The binder covered a mostly helical surface on a DinB family protein from Bacteroidota. Two helical stretches and a loop near the C-terminus made up the site, which mixed nonpolar side chains with polar and charged ones.

Target sequence: MKTEIISKNTLLEHWLGHRNLTRQTIDRFPEEELFNFKVEGMRPFAAMVKELLGIAVPGLQEIVDNKSGELDENLNYSTKAQLLQAWDEATPQIIELFGKIPEDRFTEEFNLFGQYKSPIIHSILYFIDNEIHHRGQGYVYLRLLGIEPPFFWERE

Starting sequence of the 69-residue minibinder: MSFYERLAVLARRIAKKQGTNPNYRAVFRLLRLPEDASDQELYDVLAEQLGEEMARELMEELEAAEAAQ

Predicted structure:
Amino acid sequence: MKTEIISKNTLLEHWLGHRNLTRQTIDRFPEEELFNFKVEGMRPFAAMVKELLGIAVPGLQEIVDNKSGELDENLNYSTKAQLLQAWDEATPQIIELFGKIPEDRFTEEFNLFGQYKSPIIHSILYFIDNEIHHRGQGYVYLRLLGIEPPFFWERE
Amino acid sequence: MSFYERLAVLARRIAKKQGTNPNYRAVFRLLRLPEDASDQELYDVLAEQLGEEMARELMEELEAAEAAQ
């Protein structure tokens, strides 16, 4: 039996915990600031959430289909309720699509969105890393707004 | 239905019964089952964790969801 550091199911559980925390982070923003508050040289948090929504499910779909597509940068979410609903709808899609990827494909190269060729596991880690990265930016925004972010370990 | 599809159905139905948003991670951890777990193994875990009445209801809902496919 091959010794592995993390199983497919453990990796998914890890990601689902982060998705719970990111959902809480989105929910903490007042509507106006979610879409309009930013520091110079950066985007509002809603723009970061739209990026996450445009990458994970479509990227997993390309991997499952074994067919590169193009990144769609034109997501039209204009309310907090729409972002939260889209986030909530994406989670079961991620579960289903991730589950369809056989574990032996994780080391295969795949050209994500026709631009980012790497092993599939690296693309999956990128989906998680990108979410955590932007959630951290959201935490800074919440603090600047005088709002306490969710506790980092509340990933239940 | 696959294990992952079953997990998603269960998370939504448990959340509905509790009046909360679905927590897919919590249900994933609750089950701690392999992808190829049998219906009996799934029922046994649900009954142990949530009680026999809830487990029967959830298994019926899974059967209904599978039949609707």

All structures were computed, and every verdict on binding was a prediction from the modeled interface, not a measurement. Each design made one swap in the template, meaning the best binder up to that point, and was compared with it.

The first design, Arg12Asn in the binder's helix 1, was predicted to bind worse than the starting template. Arg12 had only grazed the target's Pro92, and the asparagine variant could not be placed reliably on the target. The swap removed both reach and positive charge, but so faint a contact did little to explain the result.

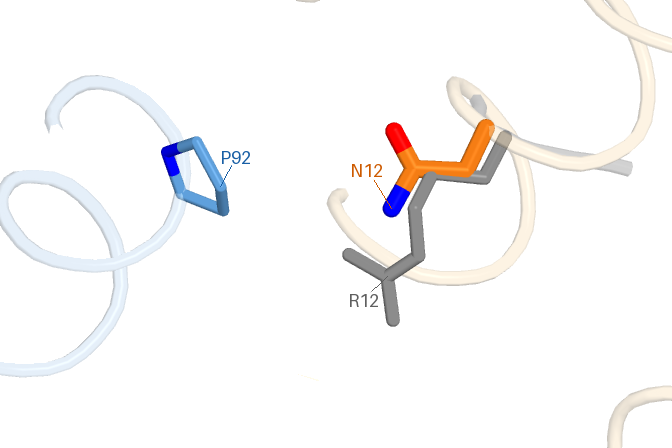
Arg12Asn near target Pro92, with the old side chain in gray, the new one in orange and target residues in blue. Throughout, dashed lines are the polar contacts of just the one model drawn; the description keeps to bonds found in a majority of the models.

Tyr4Trp, also in helix 1, was expected to reduce affinity. The tyrosine had hydrogen-bonded to target Asn9 while resting against Leu12, Ile95 and Gly99. With tryptophan, the model found no convincing arrangement of the complex. A bulkier ring system without the hydroxyl probably could not reproduce that combination of polar and nonpolar contacts.

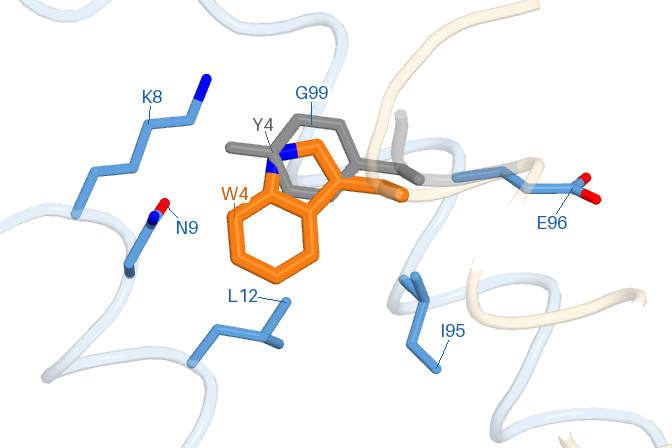
Tyr4Trp among target Lys8, Asn9, Leu12, Ile95, Glu96 and Gly99.

With Phe28Arg in helix 2, predicted binding was much stronger. Phenylalanine had lain against target Asn9 and Glu13. Arginine stretched along Glu13, Leu16, Gly17 and Glu156, and hydrogen-bonded to the backbone of Arg155 and Glu156 in the target's loop. A long, positive side chain that donates hydrogen bonds plausibly suited this acidic area better than a nonpolar ring.

The binder also shifted on the target. Its Ala8 and Arg12 settled against target Pro92, and its Thr20 formed a backbone hydrogen bond with target Arg23. In exchange, binder Leu7, Asn23 and Tyr24 gave up their respective interactions with target Ile95, Asn20 and Pro92. The design with Arg28 became the template.

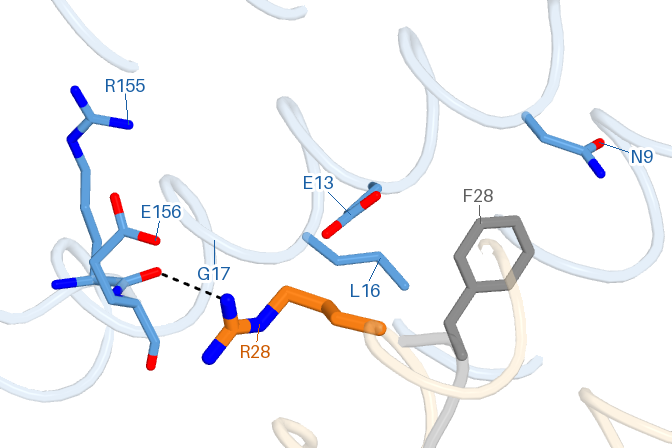
Phe28Arg with target Asn9, Glu13, Leu16, Gly17, Arg155 and Glu156.

Arg32Gln, one turn further along helix 2, was expected to hurt badly. Arg32 had leaned on target Glu13 and formed a salt bridge with it, whereas the glutamine variant had no dependable placement. Glutamine is polar but neutral, so the loss of charge pairing was a likely cause.

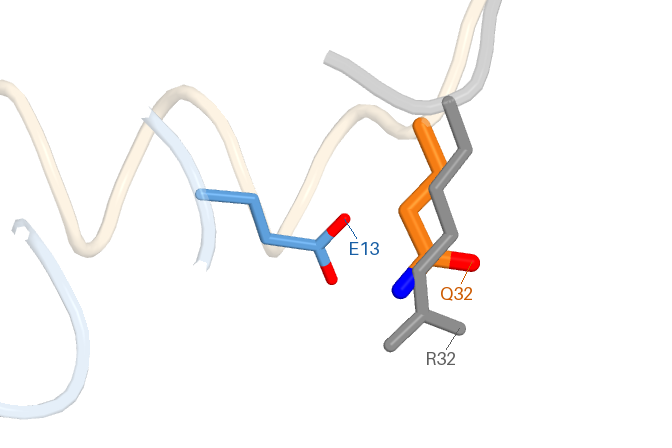
Arg32Gln beside target Glu13, with the variant superimposed on the template's pose.

Leu7Phe in helix 1 made the design far less likely to bind, by the model. Leucine had just brushed target Ile95, while phenylalanine pressed against both Leu12 and Ile95. Elsewhere, binder Arg25 lost its packing against target Glu156, and binder Arg28 against target Glu13. The larger ring may have gained local contact at the cost of how helix 2 sat on the acidic area.

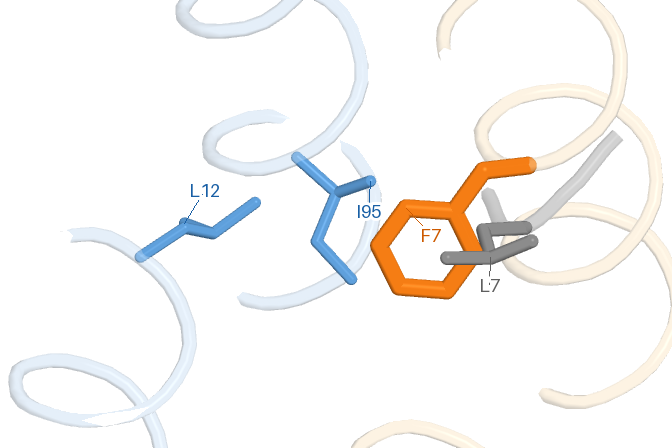
Leu7Phe next to target Leu12 and Ile95.

Ala11Phe, in the same helix, was expected to enhance affinity greatly. Alanine had reached only target Pro92, but the ring spread across Thr91, Pro92 and Ile95, probably covering nonpolar surface that a methyl group left open. Binder Tyr4 gained packing against target Asn9, binder Asn21 gained a hydrogen bond to target Asn20, and binder Thr20 traded its backbone hydrogen bond with target Arg23 for packing. Binder Pro22 left target Asp88, and binder Glu5 no longer sat close to the like charge of target Glu96, which may have eased a repulsion. Phe11 joined Arg28 in the template.

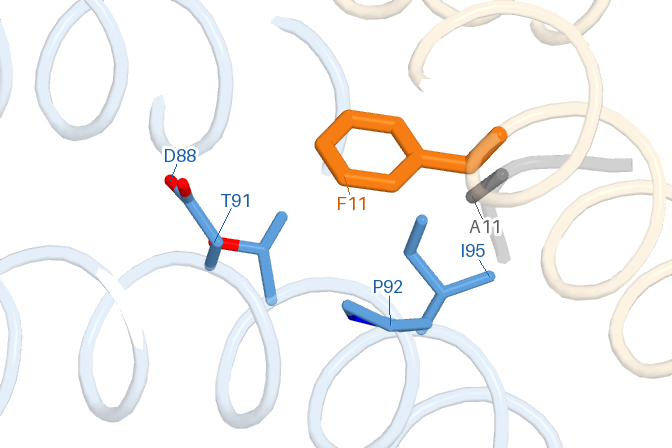
Ala11Phe with target Asp88, Thr91, Pro92 and Ile95.

The design carrying Asn23Ala in helix 2 was predicted to bind much worse. Asn23 had no persistent contact with the target in this template, yet the alanine variant yielded no trustworthy complex. The contacts did not explain this. Asparagine often stabilizes the start of a helix, so a role in the binder's own shape was one possibility.

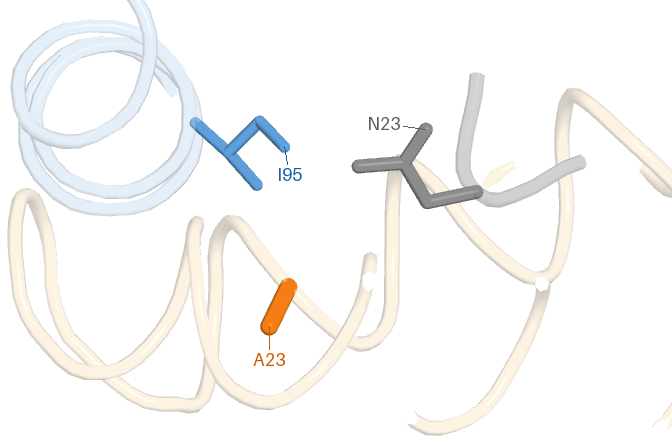
Asn23Ala overlaid on the template's pose, with target Ile95 drawn.

Glu63Arg in helix 4 left predicted binding essentially unchanged. Neither side chain engaged the target in a lasting way, which fitted a charge reversal away from the interface. The template kept Glu63.

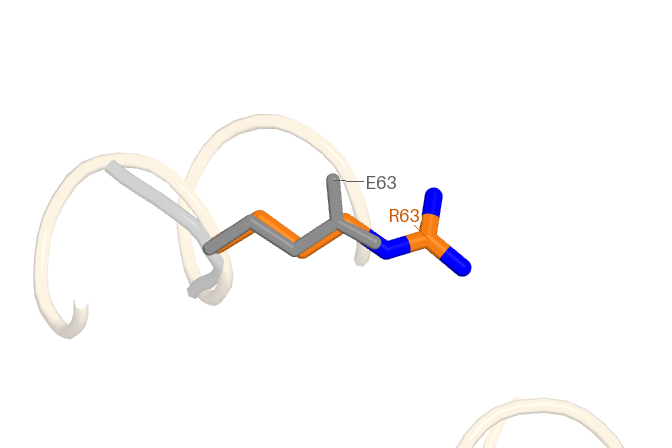
Glu63Arg, with no target residue near enough to draw.

Predicted binding was far weaker after Tyr4Ile in helix 1. Isoleucine still touched target Ile95 and Gly99, but it lacked tyrosine's hydrogen bond to Asn9 and its packing against Asn9 and Leu12. Binder Ala8 also came away from target Pro92. Taken with the tryptophan result, this suggested that hydrophobicity alone was not enough, and that tyrosine's shape and hydroxyl let it span both target helices.

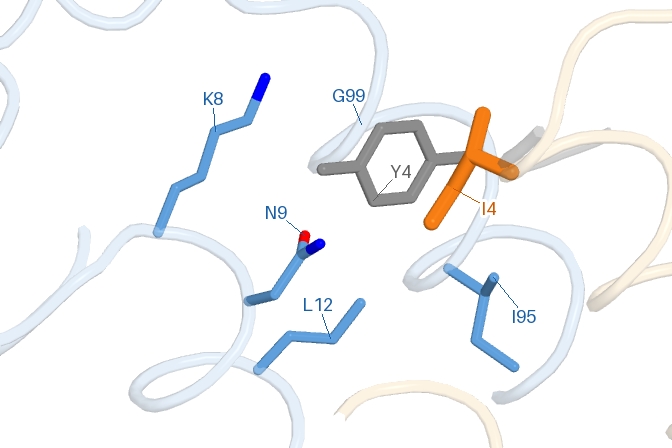
Tyr4Ile among target Lys8, Asn9, Leu12, Ile95 and Gly99.

Pro22Ala, at the start of helix 2, was expected neither to help nor to hurt. Proline had no stable partner on the target in this template, and alanine found none. The rigid ring appeared dispensable, but the swap was not carried forward.

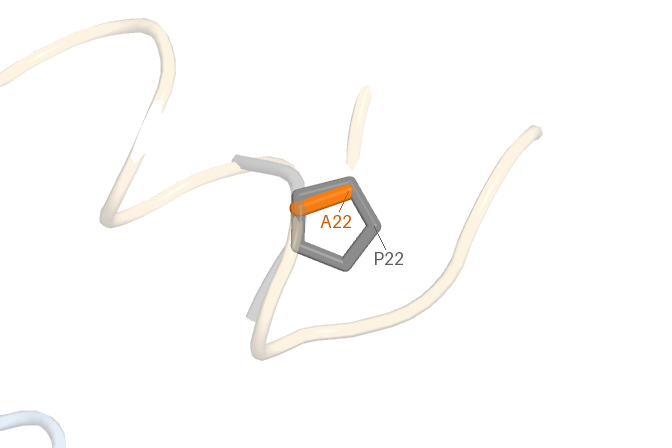
Pro22Ala, with no target residue within drawing range.

Asn21Ser, in the loop between helices 1 and 2, was predicted to bind worse. Asparagine had hydrogen-bonded to target Asn20, while serine, perhaps too short to reach, made no lasting contact. Binder Pro22 picked up contacts with target Arg23 and Asp88, but binder Ala8 and Phe11 both lost target Ile95, and binder Thr20 no longer lay against Arg23. The loop's hydrogen bond may therefore have helped to seat helix 1 as well.

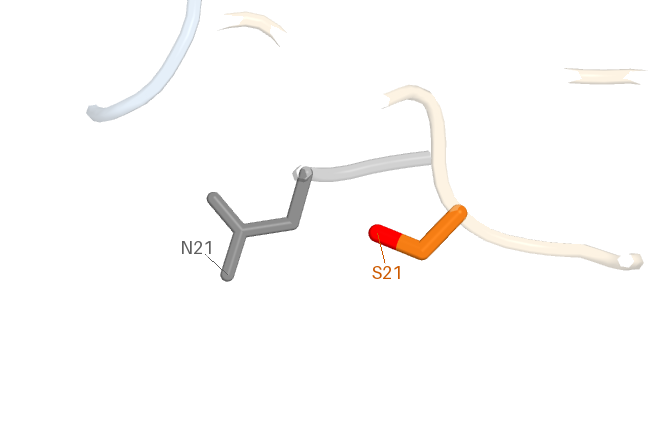
Asn21Ser, with the template laid onto the new pose and no target residue close enough to show.

By the model, Ala8Trp in helix 1 made binding much less likely. Alanine's methyl group had nestled among target Pro92, Ile95 and Glu96. No credible binding mode emerged for the tryptophan variant, most likely because the space was too tight for an indole ring.

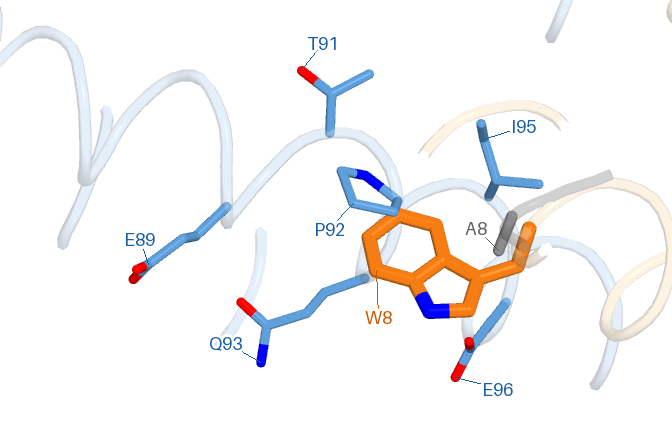
Ala8Trp superimposed on the template's pose, with target Glu89, Thr91, Pro92, Gln93, Ile95 and Glu96.

Phe11Tyr in helix 1 was expected to reduce affinity sharply. Tyrosine kept the ring's contacts with target Thr91 and Pro92 but lost Ile95. Nearby, binder Asn21 lost its hydrogen bond to target Asn20, binder Thr20 went from packing against target Arg23 to a backbone hydrogen bond, and binder Pro22 met target Arg23 and Asp88. A hydroxyl is costly to bury without a partner, and it may have pushed the ring off this largely nonpolar patch.

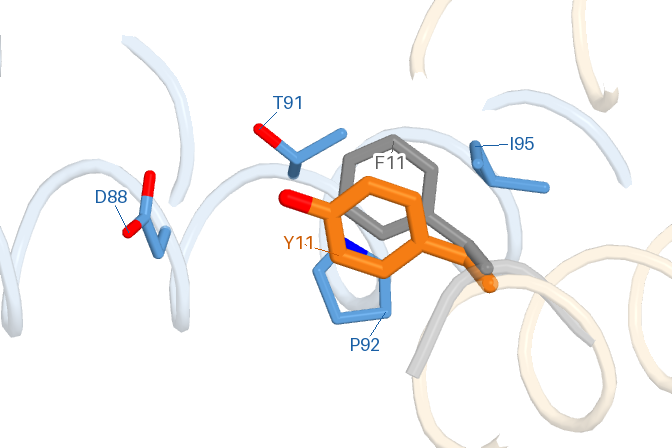
Phe11Tyr with target Asp88, Thr91, Pro92 and Ile95.

With Tyr24Ser in helix 2, predicted binding was much weaker. Tyr24 had bridged the two target helices, lying against Leu16, Arg19, Asn20 and Thr91 and hydrogen-bonding to Thr91. The model could not settle on a position for the serine variant. Serine retained a hydroxyl, but presumably had neither the bulk to fill that space nor the length to make the same bond.

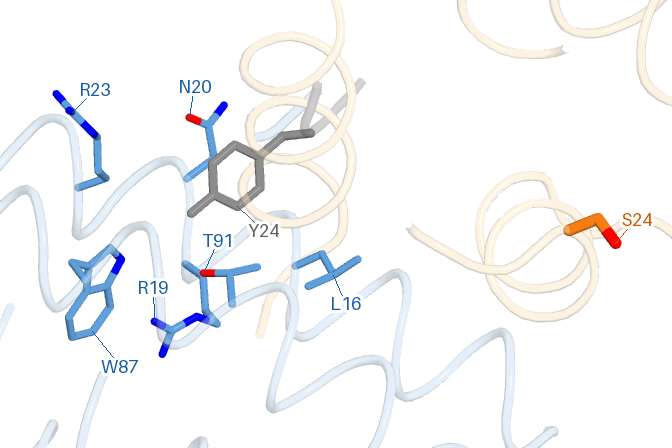
Tyr24Ser laid over the template's pose, with target Leu16, Arg19, Asn20, Arg23, Trp87 and Thr91.

Ala8Gly in helix 1 was expected to hurt considerably. Glycine only skimmed target Pro92, Ile95 and Glu96, where alanine had fitted closely. Binder Phe11 exchanged target Ile95 for Asp88, and binder Asn21 lost its hydrogen bond to target Asn20. At target Arg23, binder Thr20 switched from packing to a backbone hydrogen bond, and binder Pro22 came into contact. Since tryptophan had also fared poorly, position 8 seemed to need a small side chain that still filled the gap. Glycine may also have loosened the helix.

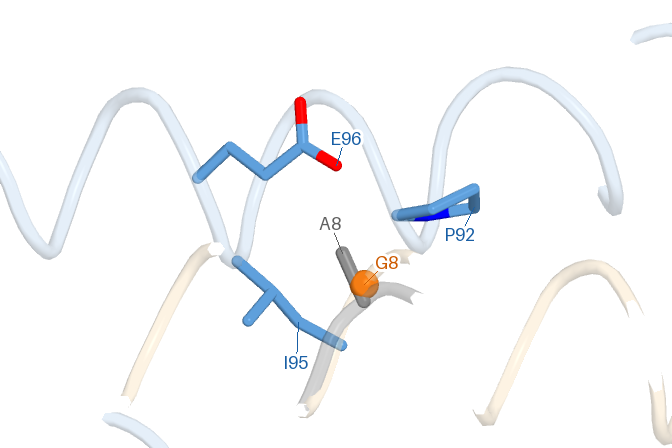
Ala8Gly facing target Pro92, Ile95 and Glu96.

Leu42Phe in helix 3 gave weaker predicted binding. Neither residue was in regular contact with the target, yet binder Ala8 and Phe11 lost target Ile95, and the hydrogen bond from binder Asn21 to target Asn20 disappeared. The effect was presumably indirect, perhaps through a change in how the binder's own helices fitted together.

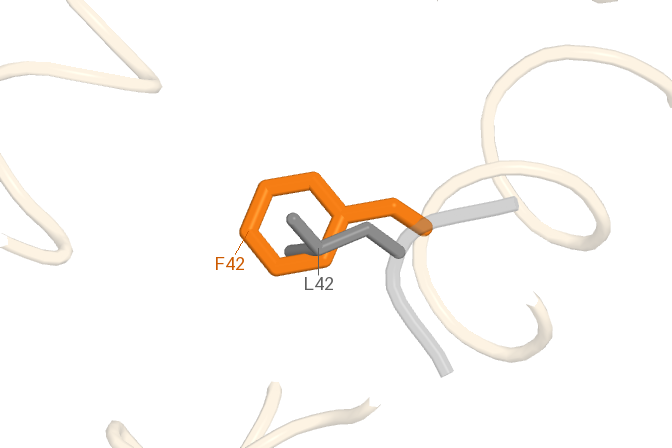
Leu42Phe, with no target residue close enough to appear.

The best design overall carried Phe28Arg and Ala11Phe. It was predicted to bind far better than the starting binder, and its interface was modeled with confidence.

Final sequence: MSFYERLAVLFRRIAKKQGTNPNYRAVRRLLRLPEDASDQELYDVLAEQLGEEMARELMEELEAAEAAQ

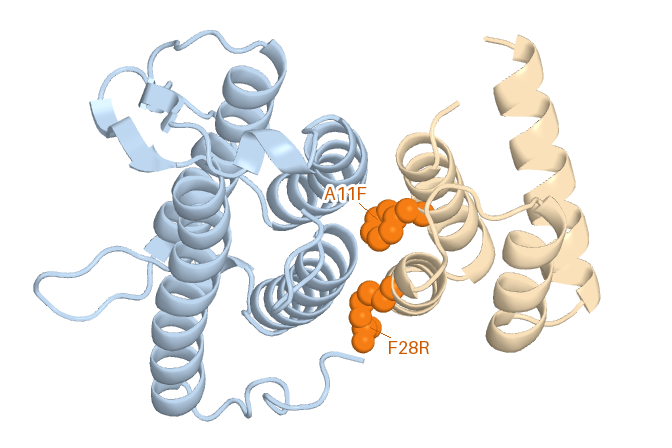
The whole final complex, with the target in pale blue, the binder in pale orange and the side chains from Ala11Phe and Phe28Arg as orange spheres.

On the largely nonpolar patch around target Pro92 and Ile95, the predictions favored a close fit from helix 1. That meant a nonpolar aromatic ring at binder position 11, a methyl group at position 8, and a tyrosine at position 4 that could pack while hydrogen-bonding to target Asn9. They also favored a second tyrosine at position 24, spanning the target helices, and an asparagine at position 21 within reach of target Asn20. Near the target's acidic residues they favored arginine: in the final model, binder Arg28 lay along Glu13 and bonded to the backbone of Arg155, while binder Arg32 and Arg12 formed salt bridges with Glu13 and Glu96, respectively.

The swaps to avoid, by the same predictions, were those that replaced Arg12 or Arg32 with a shorter neutral residue, replaced either interface tyrosine, enlarged or removed the methyl at position 8, added a hydroxyl to Phe11 or shortened Asn21. Phenylalanine at position 7 or 42 and alanine at position 23 were also disfavored, so a position with little or no target contact was not necessarily free to change.